The starting design is a 70-residue helical minibinder, modelled lying against the strands and an adjoining loop of its target, a DUF4382 domain-containing protein from unclassified Gemmatimonadota. No binder here has been made or tested; all structures and binding effects are predictions.

Target: MSRHTRALRIALVVALGACGETTAPASVQLTVQLVNAGSSDRAMLLQLAGSDTSATIDTVMAAPGGAYQLLAQRRGSNLWRVIVTGNLVNGVVAELVVPRKASASLYGGTVLDVADSSFAELPPGTRALTVAP

Starting binder: QSFYSQKNILKIFLKRIYFKLKKKEKKNPKAKKALKKIKKFFKKFMDDDDFDEDDVKEATDFVFELLDII

This is the structural model for those sequences.
Amino acid sequence: MSRHTRALRIALVVALGACGETTAPASVQLTVQLVNAGSSDRAMLLQLAGSDTSATIDTVMAAPGGAYQLLAQRRGSNLWRVIVTGNLVNGVVAELVVPRKASASLYGGTVLDVADSSFAELPPGTRALTVAP
Amino acid sequence: QSFYSQKNILKIFLKRIYFKLKKKEKKNPKAKKALKKIKKFFKKFMDDDDFDEDDVKEATDFVFELLDII
């Protein structure tokens, strides 16, 4: 090696110690945000997906703060089905655990069904999901 | 505990899946078999005051699998 070998050796040792940053979790969390919630929404059946098989979803977590309960099942590397229960309002209803550098724009979801505290049918209507950091 | 709340919500979604499958019964041969299974789960929900975490998981897995049929 060239005359930079001594500095590179010291930088390598420091870089290995500094590479503790690269030992940070390989995944990040994105928020699933409900918009246009109905005033009496108590449960939703959701499908959460990446735009293709490379936009993977490692797991789905309940929203922080304990407002909601979550029942979730993986259907594929980029596809999950979820029931969220509680007094649903606009805002964060779940979180996605995704690869560290995945863009939120690669993820989305659909409200498949809605229930209130009665057995009355509530159509999905204009209820929508957005995924954001 | 949320088990009774989850039981009622799963019952609602299962009932709605039942009616969707009923509409598609002629077009989807798996629908007849699924409708019979749904009736059995409905009886379990109505008869079981001791609905536990294992029952929630079983019912949830069933609801999500039925979505592949409709």
């Amino acid at each position: 090696m060239s005359r930079h070998t001594r500095a590179l050796r010291i930088a390598l040792v420091v870089a290995l110690g500094a590479c503790g940053e690269t030992t940070a979790p390989a995944s990040v969390q994105l928020t699933v945000q409900l918009v246009n919630a109905g005033s009496s929404d108590r449960a939703m059946l959701l499908q959460l997906a990446g735009s293709d098989t490379s936009a993977t979803i490692d797991t789905v977590m309940a929203a922080p703060g304990g407002a909601y309960q979550l029942l979730a099942q993986r259907r594929g590397s980029n596809l999950w089905r979820v029931i969220v229960t509680g007094n649903l309002v606009n805002g964060v209803v779940a979180e996605l655990v995704v690869p560290r550098k995945a863009s939120a724009s690669l993820y989305g979801g659909t409200v498949l069904d809605v229930a209130d505290s009665s057995f009355a049918e509530l159509p999905p209507g204009t209820r929508a999901l957005t995924v954001a950091p | 505990q949320s088990f009774y709340s989850q039981k009622n919500i799963l019952k609602i979604f299962l009932k709605r899946i039942y009616f969707k499958l009923k509409k598609k019964e002629k077009k989807n041969p798996k629908a007849k078999k699924a409708l019979k299974k749904i009736k059995k789960f409905f009886k379990k929900f109505m008869d079981d005051d001791d609905f536990d975490e294992d029952d929630v998981k079983e019912a949830t897995d069933f609801v999500f699998e039925l979505l592949d049929i409709i």

From the binder's helix 1, I9, I12 and F13 cover a largely nonpolar stretch of the target that includes A43, L45, I83, A115 and F119, while R16 pairs with target D113. From helix 3, F64 lies among target L45, L71 to Q73 and R81 to I83, and D68 forms salt bridges with target R75 and R81. Each trial edits the best design so far, called the parent.

Trial 1. Does S5L make the binder bind better in the prediction?

Result: Yes, predicted binding goes up. The serine, early in helix 1, has no lasting contact with the target, whereas leucine reaches target R42 and T85. It probably helps by covering the nonpolar portions of those side chains. S5L is carried forward.

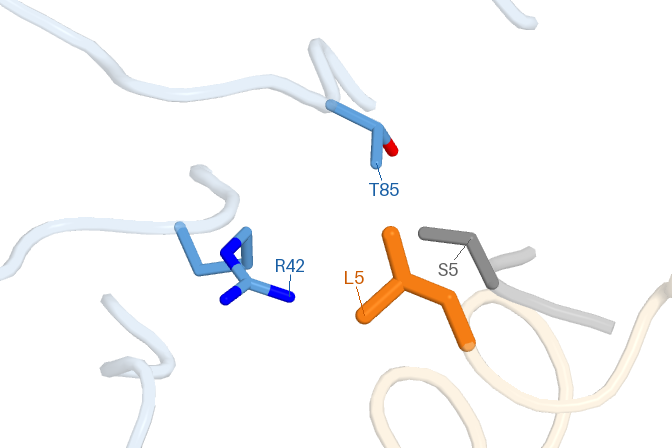
S5L beside target R42 and T85, with the old side chain gray, the new one orange and target residues blue, as in all the close-ups. These views use one predicted model apiece and draw its polar contacts as dashes; the text counts only contacts that most of the models share.

Trial 2. How does L5S+E53D+K57F+T60S fare against the parent?

Result: It fares far worse in the prediction, and the variant cannot be placed reliably on the target. L5S undoes the previous gain, and T60S removes a methyl group from a helix 3 residue that touches target L71. Binder E53 and K57 have no stable target contacts to lose. Lost nonpolar contact is a plausible cause, but no single edit can be blamed.

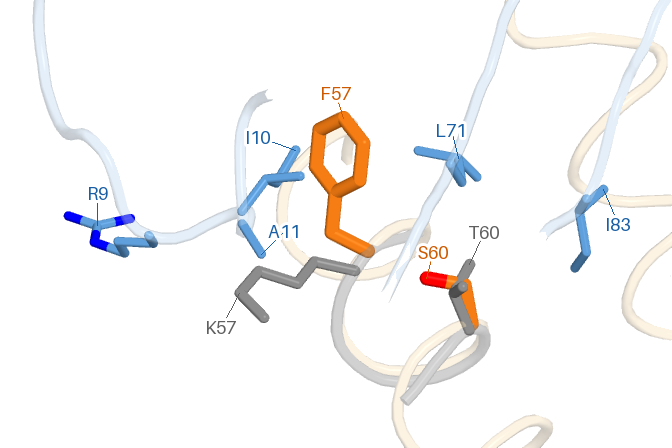
K57F and T60S near target L71 and I83, with the variant overlaid on the parent's pose.

Trial 3. Which way does predicted affinity move with Q6V+F64L+L67I+D68Q?

Result: Sharply downward, with no dependable model of the complex. In the parent, Q6 hydrogen-bonds to target Q69, which valine's side chain cannot do, and L67 rests against target L45 and R81. The edits also remove the ring of binder F64 and the charge of binder D68, so several interactions are at risk together.

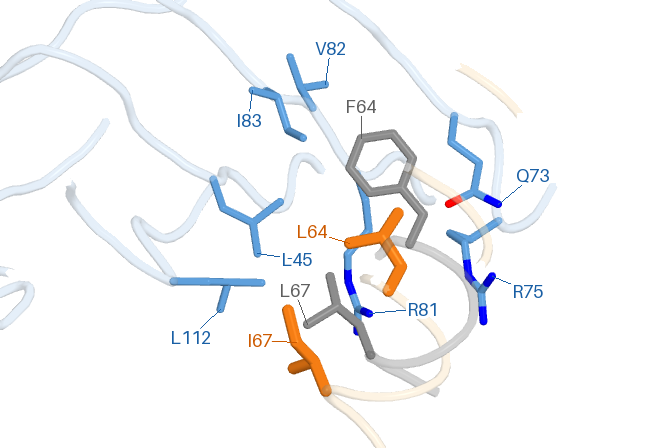
F64L and L67I with target L45, Q73, R81 and I83.

Trial 4. Does I9L hurt predicted binding?

Result: Yes, badly. The leucine in helix 1 keeps isoleucine's contacts with target A43 and T85 and adds target F119, but binder F13, a turn away, loses target V114 and A115. The two isomers branch at different carbons, and in this setting leucine may keep the neighbouring ring from seating well.

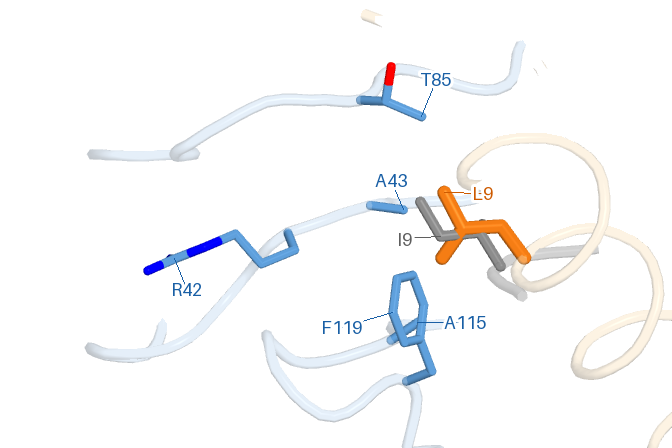
I9L with target A43, T85 and F119.

Trial 5. After R16Y+D68N, is the binder expected to bind more or less avidly?

Result: Far less avidly, it seems, and no trustworthy pose emerges. In the parent, R16 forms a salt bridge with target D113 and hydrogen-bonds to the backbone of target L122, while D68 pairs with target R75 and R81. Both replacements are neutral, so helix 1 and helix 3 each give up a charge pairing. Either loss could be responsible.

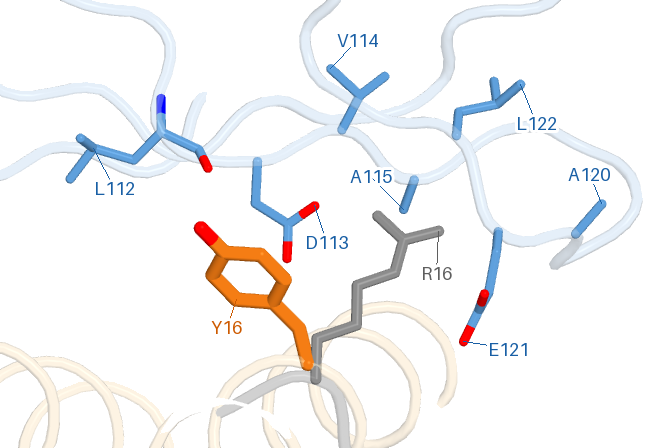
R16Y near target D113, E121 and L122, with the variant superimposed on the parent's pose.

Trial 6. Does D54N improve predicted binding, or is it a liability?

Result: Neither; it comes out about neutral. Neither aspartate nor asparagine at this helix 3 position keeps in touch with the target, so the charge apparently matters little there. The parent stays.

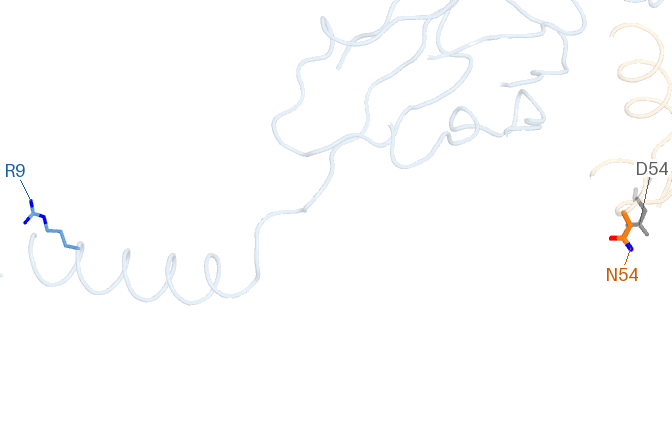
D54N with target R9.

Trial 7. Does F64K+D68A give better modelled binding?

Result: No, it gives far worse. Lysine touches only target L71, leaving the patch the ring covered, and alanine meets target Q73 in place of the two arginines. The binder settles differently: its Q6 loses the hydrogen bond to target Q69, and its K24 comes close to the like-charged target R75. The added positive charge probably suits this basic region poorly.

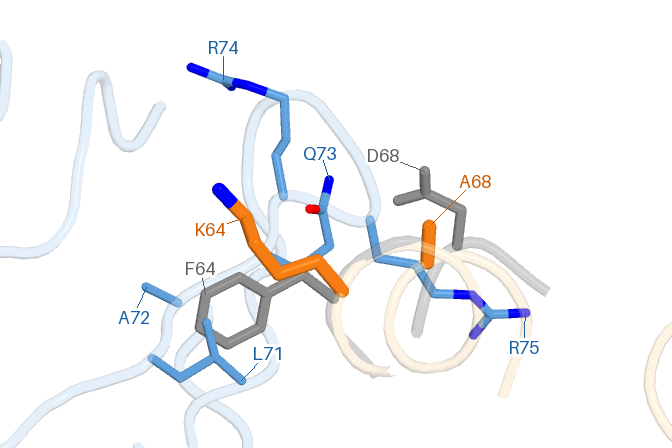
F64K and D68A near target L71, Q73 and R75, with the old binder overlaid on the new pose.

Trial 8. How does N8Q+F64Y compare with the parent?

Result: Its predicted binding is far worse, and its placement is uncertain. N8Q lengthens a helix 1 side chain that touches target F119. F64Y keeps the ring but adds a hydroxyl, which may lack room or a partner near target L45 and I83. The two effects cannot be separated.

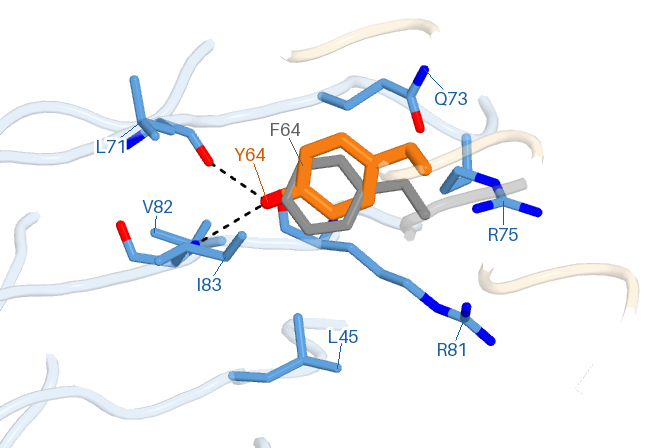
F64Y with target L45, Q73, R81 and I83.

Trial 9. In which direction does F64M move computed affinity?

Result: Steeply downward. Methionine still reaches target L45, Q73 and R81 to I83 and keeps the backbone hydrogen bond to target R81; only the contact with target A72 goes. That alone hardly explains the drop. A flat, rigid ring may fill this site better than a flexible chain touching much the same residues.

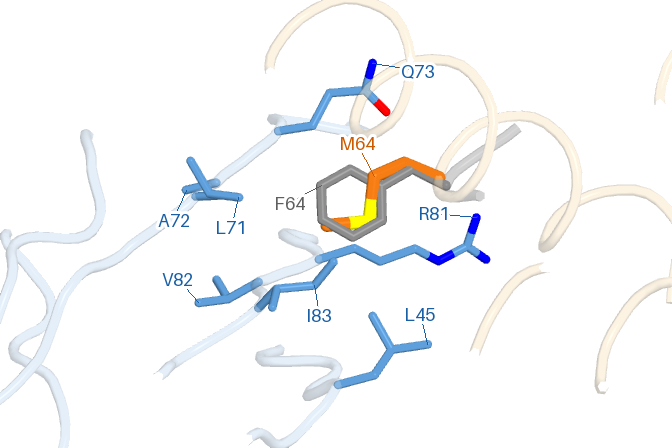
F64M with target L45, A72, Q73, R81 and I83.

Trial 10. Does D68A harm the binder's predicted binding?

Result: Yes, severely, and the complex can no longer be modelled with confidence. Alanine cannot replace the carboxylate's salt bridges to target R75 and R81. Because the edit stands alone, it points to that pairing as an anchor for helix 3. Losing it may also have contributed in trials 3, 5 and 7.

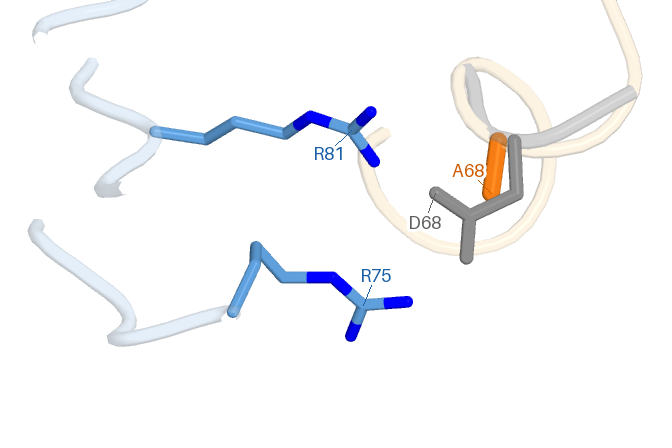
D68A facing target R75 and R81, with the variant placed on the parent's pose.

Trial 11. After I12F+K15H, is modelled binding more or less avid?

Result: More avid, it seems. The phenylalanine in helix 1 keeps isoleucine's contacts with target A115 and F119 and extends to target A120. Binder L10 gains contact with target L71, while binder R16 packs less against target D113. Neither lysine nor histidine at binder position 15 holds a contact. Broader coverage of the target loop by the ring is the likelier explanation, though neither edit is tried alone. Both are carried forward.

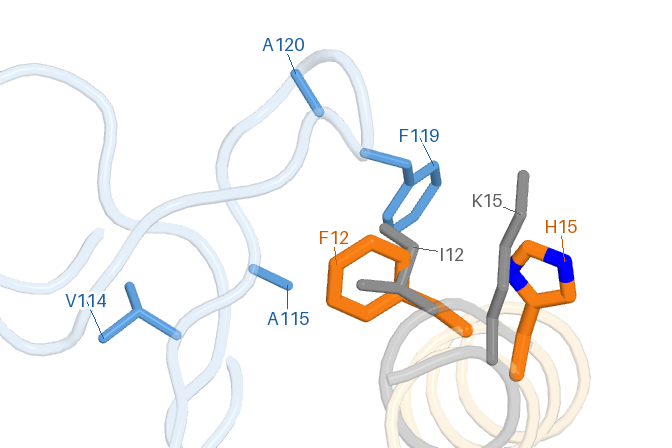
I12F and K15H beside target A115, F119 and A120.

Trial 12. Is Q6K+F13W+K30N+D61K an improvement or a liability?

Result: Neither; predicted binding is about level. Tryptophan keeps target A43, M44, L45 and I83, gives up target D113 to A115, and hydrogen-bonds to target T85. Binder K6 meets target L71, binder K61 loses the aspartate's hydrogen bond to target Q73, and position 30 in helix 2 stays out of contact. The binder repositions, moving its I9 from target A43 toward Q69 and L70. Gains and losses appear to cancel, and the parent stays.

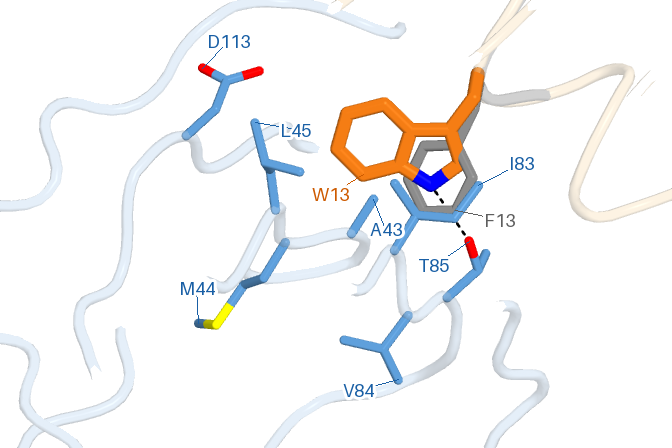
F13W with target A43, L45, I83 and T85, the old binder superimposed on the new pose.

Trial 13. Does L5G+D61K raise predicted binding?

Result: No, it falls a long way. Glycine gives up leucine's contacts with target R42 and T85 and only grazes target Q69, while lysine again loses the hydrogen bond to target Q73. Binder I9 moves toward target Q69 and L71, and binder F13 loses target M44 and L45. Helix 1 may be slipping into a position that phenylalanine fills poorly, though the edits' separate roles are unresolved.

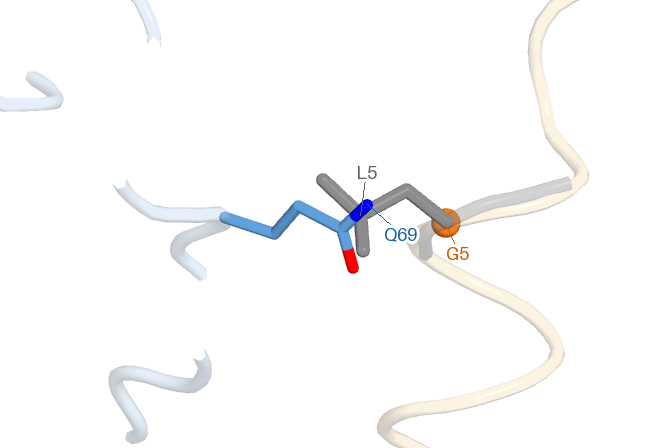
L5G near target Q69, with the old binder overlaid on the new pose.

Trial 14. How does I9L fare in the current parent, which carries F12 and H15?

Result: Far worse in the prediction, this time without a reliable pose. The parent's I9 already touches target A43, T85 and F119. As in trial 4, leucine seems a poor fit alongside binder L5 and F13, although there are no dependable new contacts to show why.

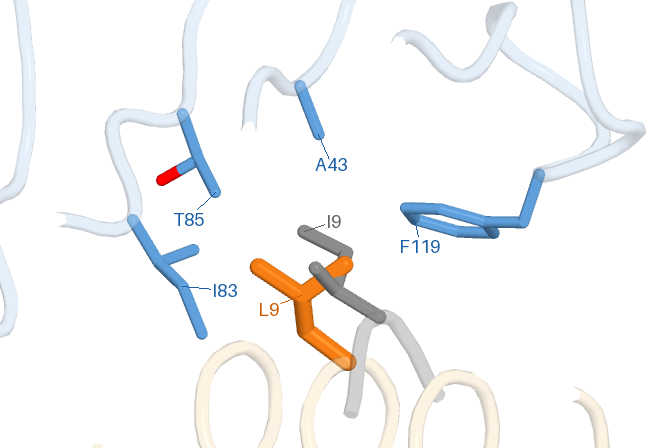
I9L with target A43, I83, T85 and F119.

Trial 15. Where does predicted affinity go with F13W alone?

Result: It stays about where it is. The larger ring holds target A43, M44, L45 and I83 but leaves target D113 to A115. The binder moves much as in trial 12: its I9 trades target A43 for Q69, L70 and L71, its L5 leaves target T85, and its V56 leaves target L71. Tryptophan thus seems to support a different, comparably good fit. The parent stays.

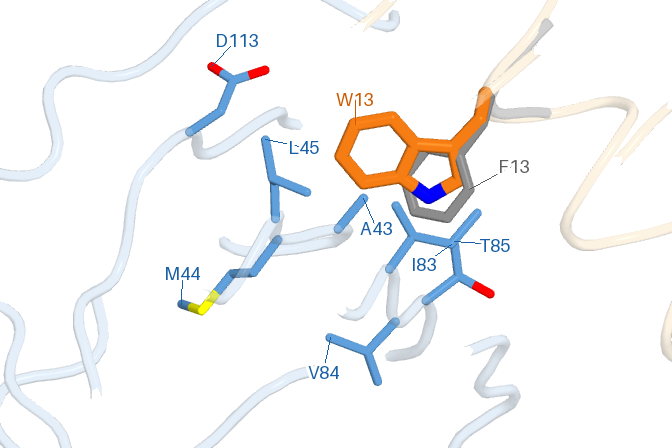
F13W among target A43, M44, L45 and I83, with the old binder placed on the new pose.

Trial 16. Does L5G+I9L+F13W+I38V hurt predicted binding?

Result: No, it helps. Binder L9 lies against target Q69, L70, L71 and I83, away from the A43 and T85 that isoleucine touched, and binder F12 takes over those two. W13 covers target A43, M44, L45 and I83, G5 only brushes target Q69, and position 38 in helix 2 remains off the interface. In helix 3, D61 loses its hydrogen bond to target Q73, and F64 loses target L45 and its backbone bond to target R81.

I9L fails twice alone and F13W alone is neutral, so the gain appears to depend on the combination. Tryptophan, perhaps helped by the small glycine, may bring position 9 to a surface that suits leucine. All four edits are carried forward.

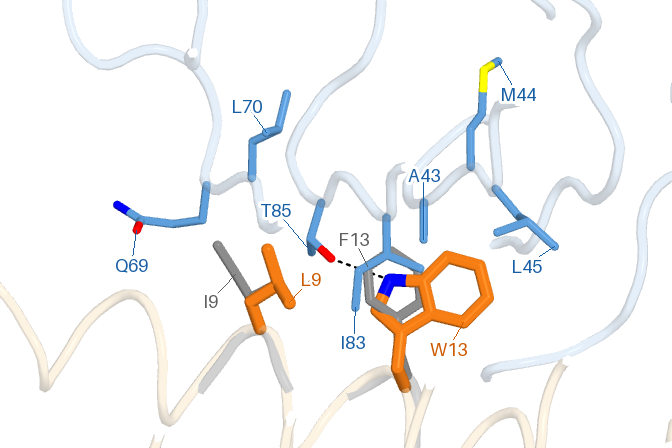
F13W and I9L with target A43, L45, Q69, L70 and I83, the old binder overlaid on the new pose.

Trial 17. After F12Q+K20M+D61N+F64M, is the binder predicted to bind more or less avidly?

Result: Much less avidly, it seems. Glutamine keeps only target F119, abandoning target A43, T85, A115 and S117. Methionine at binder position 64 loses target L71 and A72, though it gains a backbone hydrogen bond to target R75. Binder N61 hydrogen-bonds to target Q73, and binder M20 loses lysine's faint contact with target D113 and E121. The new hydrogen bonds probably cannot make up for two lost rings, in keeping with F64M in trial 9. The parent stays.

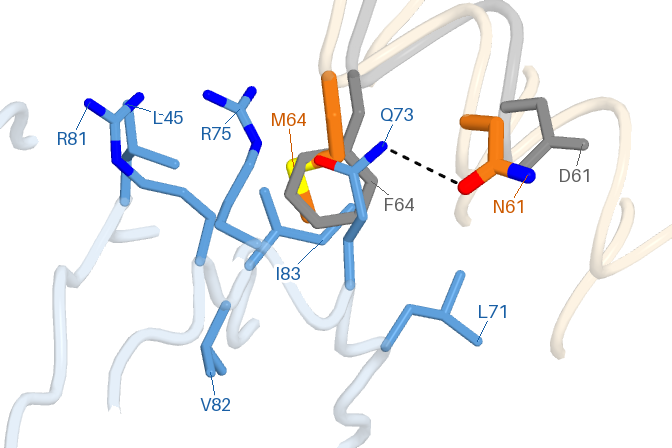
F64M and D61N near target L71, Q73, R75 and R81.

The best design overall comes from trial 16. It differs from the start by S5G+I9L+I12F+F13W+K15H+I38V, is predicted to bind far better, and has a confidently modelled interface.

Final binder: QSFYGQKNLLKFWLHRIYFKLKKKEKKNPKAKKALKKVKKFFKKFMDDDDFDEDDVKEATDFVFELLDII

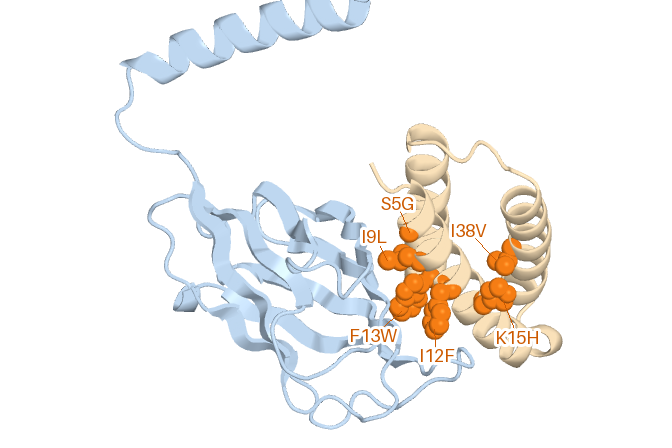
The final complex, with the target pale blue, the binder pale orange and side chains that differ from the start shown as orange spheres.

On helix 3, the predictions favor phenylalanine at binder position 64, over target L71 to Q73 and R81 to I83, and aspartate at 68, against target R75 and R81. Every variant altering either is far worse, including F64M and D68A alone.

On helix 1, they favor an aromatic at 13 over target A43 to L45 and I83, and probably phenylalanine at 12 beside target A115 and F119. Arginine at 16 pairs with target D113 and E121 and looks worth keeping, though it is never changed alone. Binder positions 5, 9 and 13 are best chosen together: L5 and I9 work with F13, while G5 and L9 work with W13 in the best design. The changes to avoid are introducing G5 or L9 while keeping F13, removing the interface rings, and neutralizing the acid that faces the target's arginines.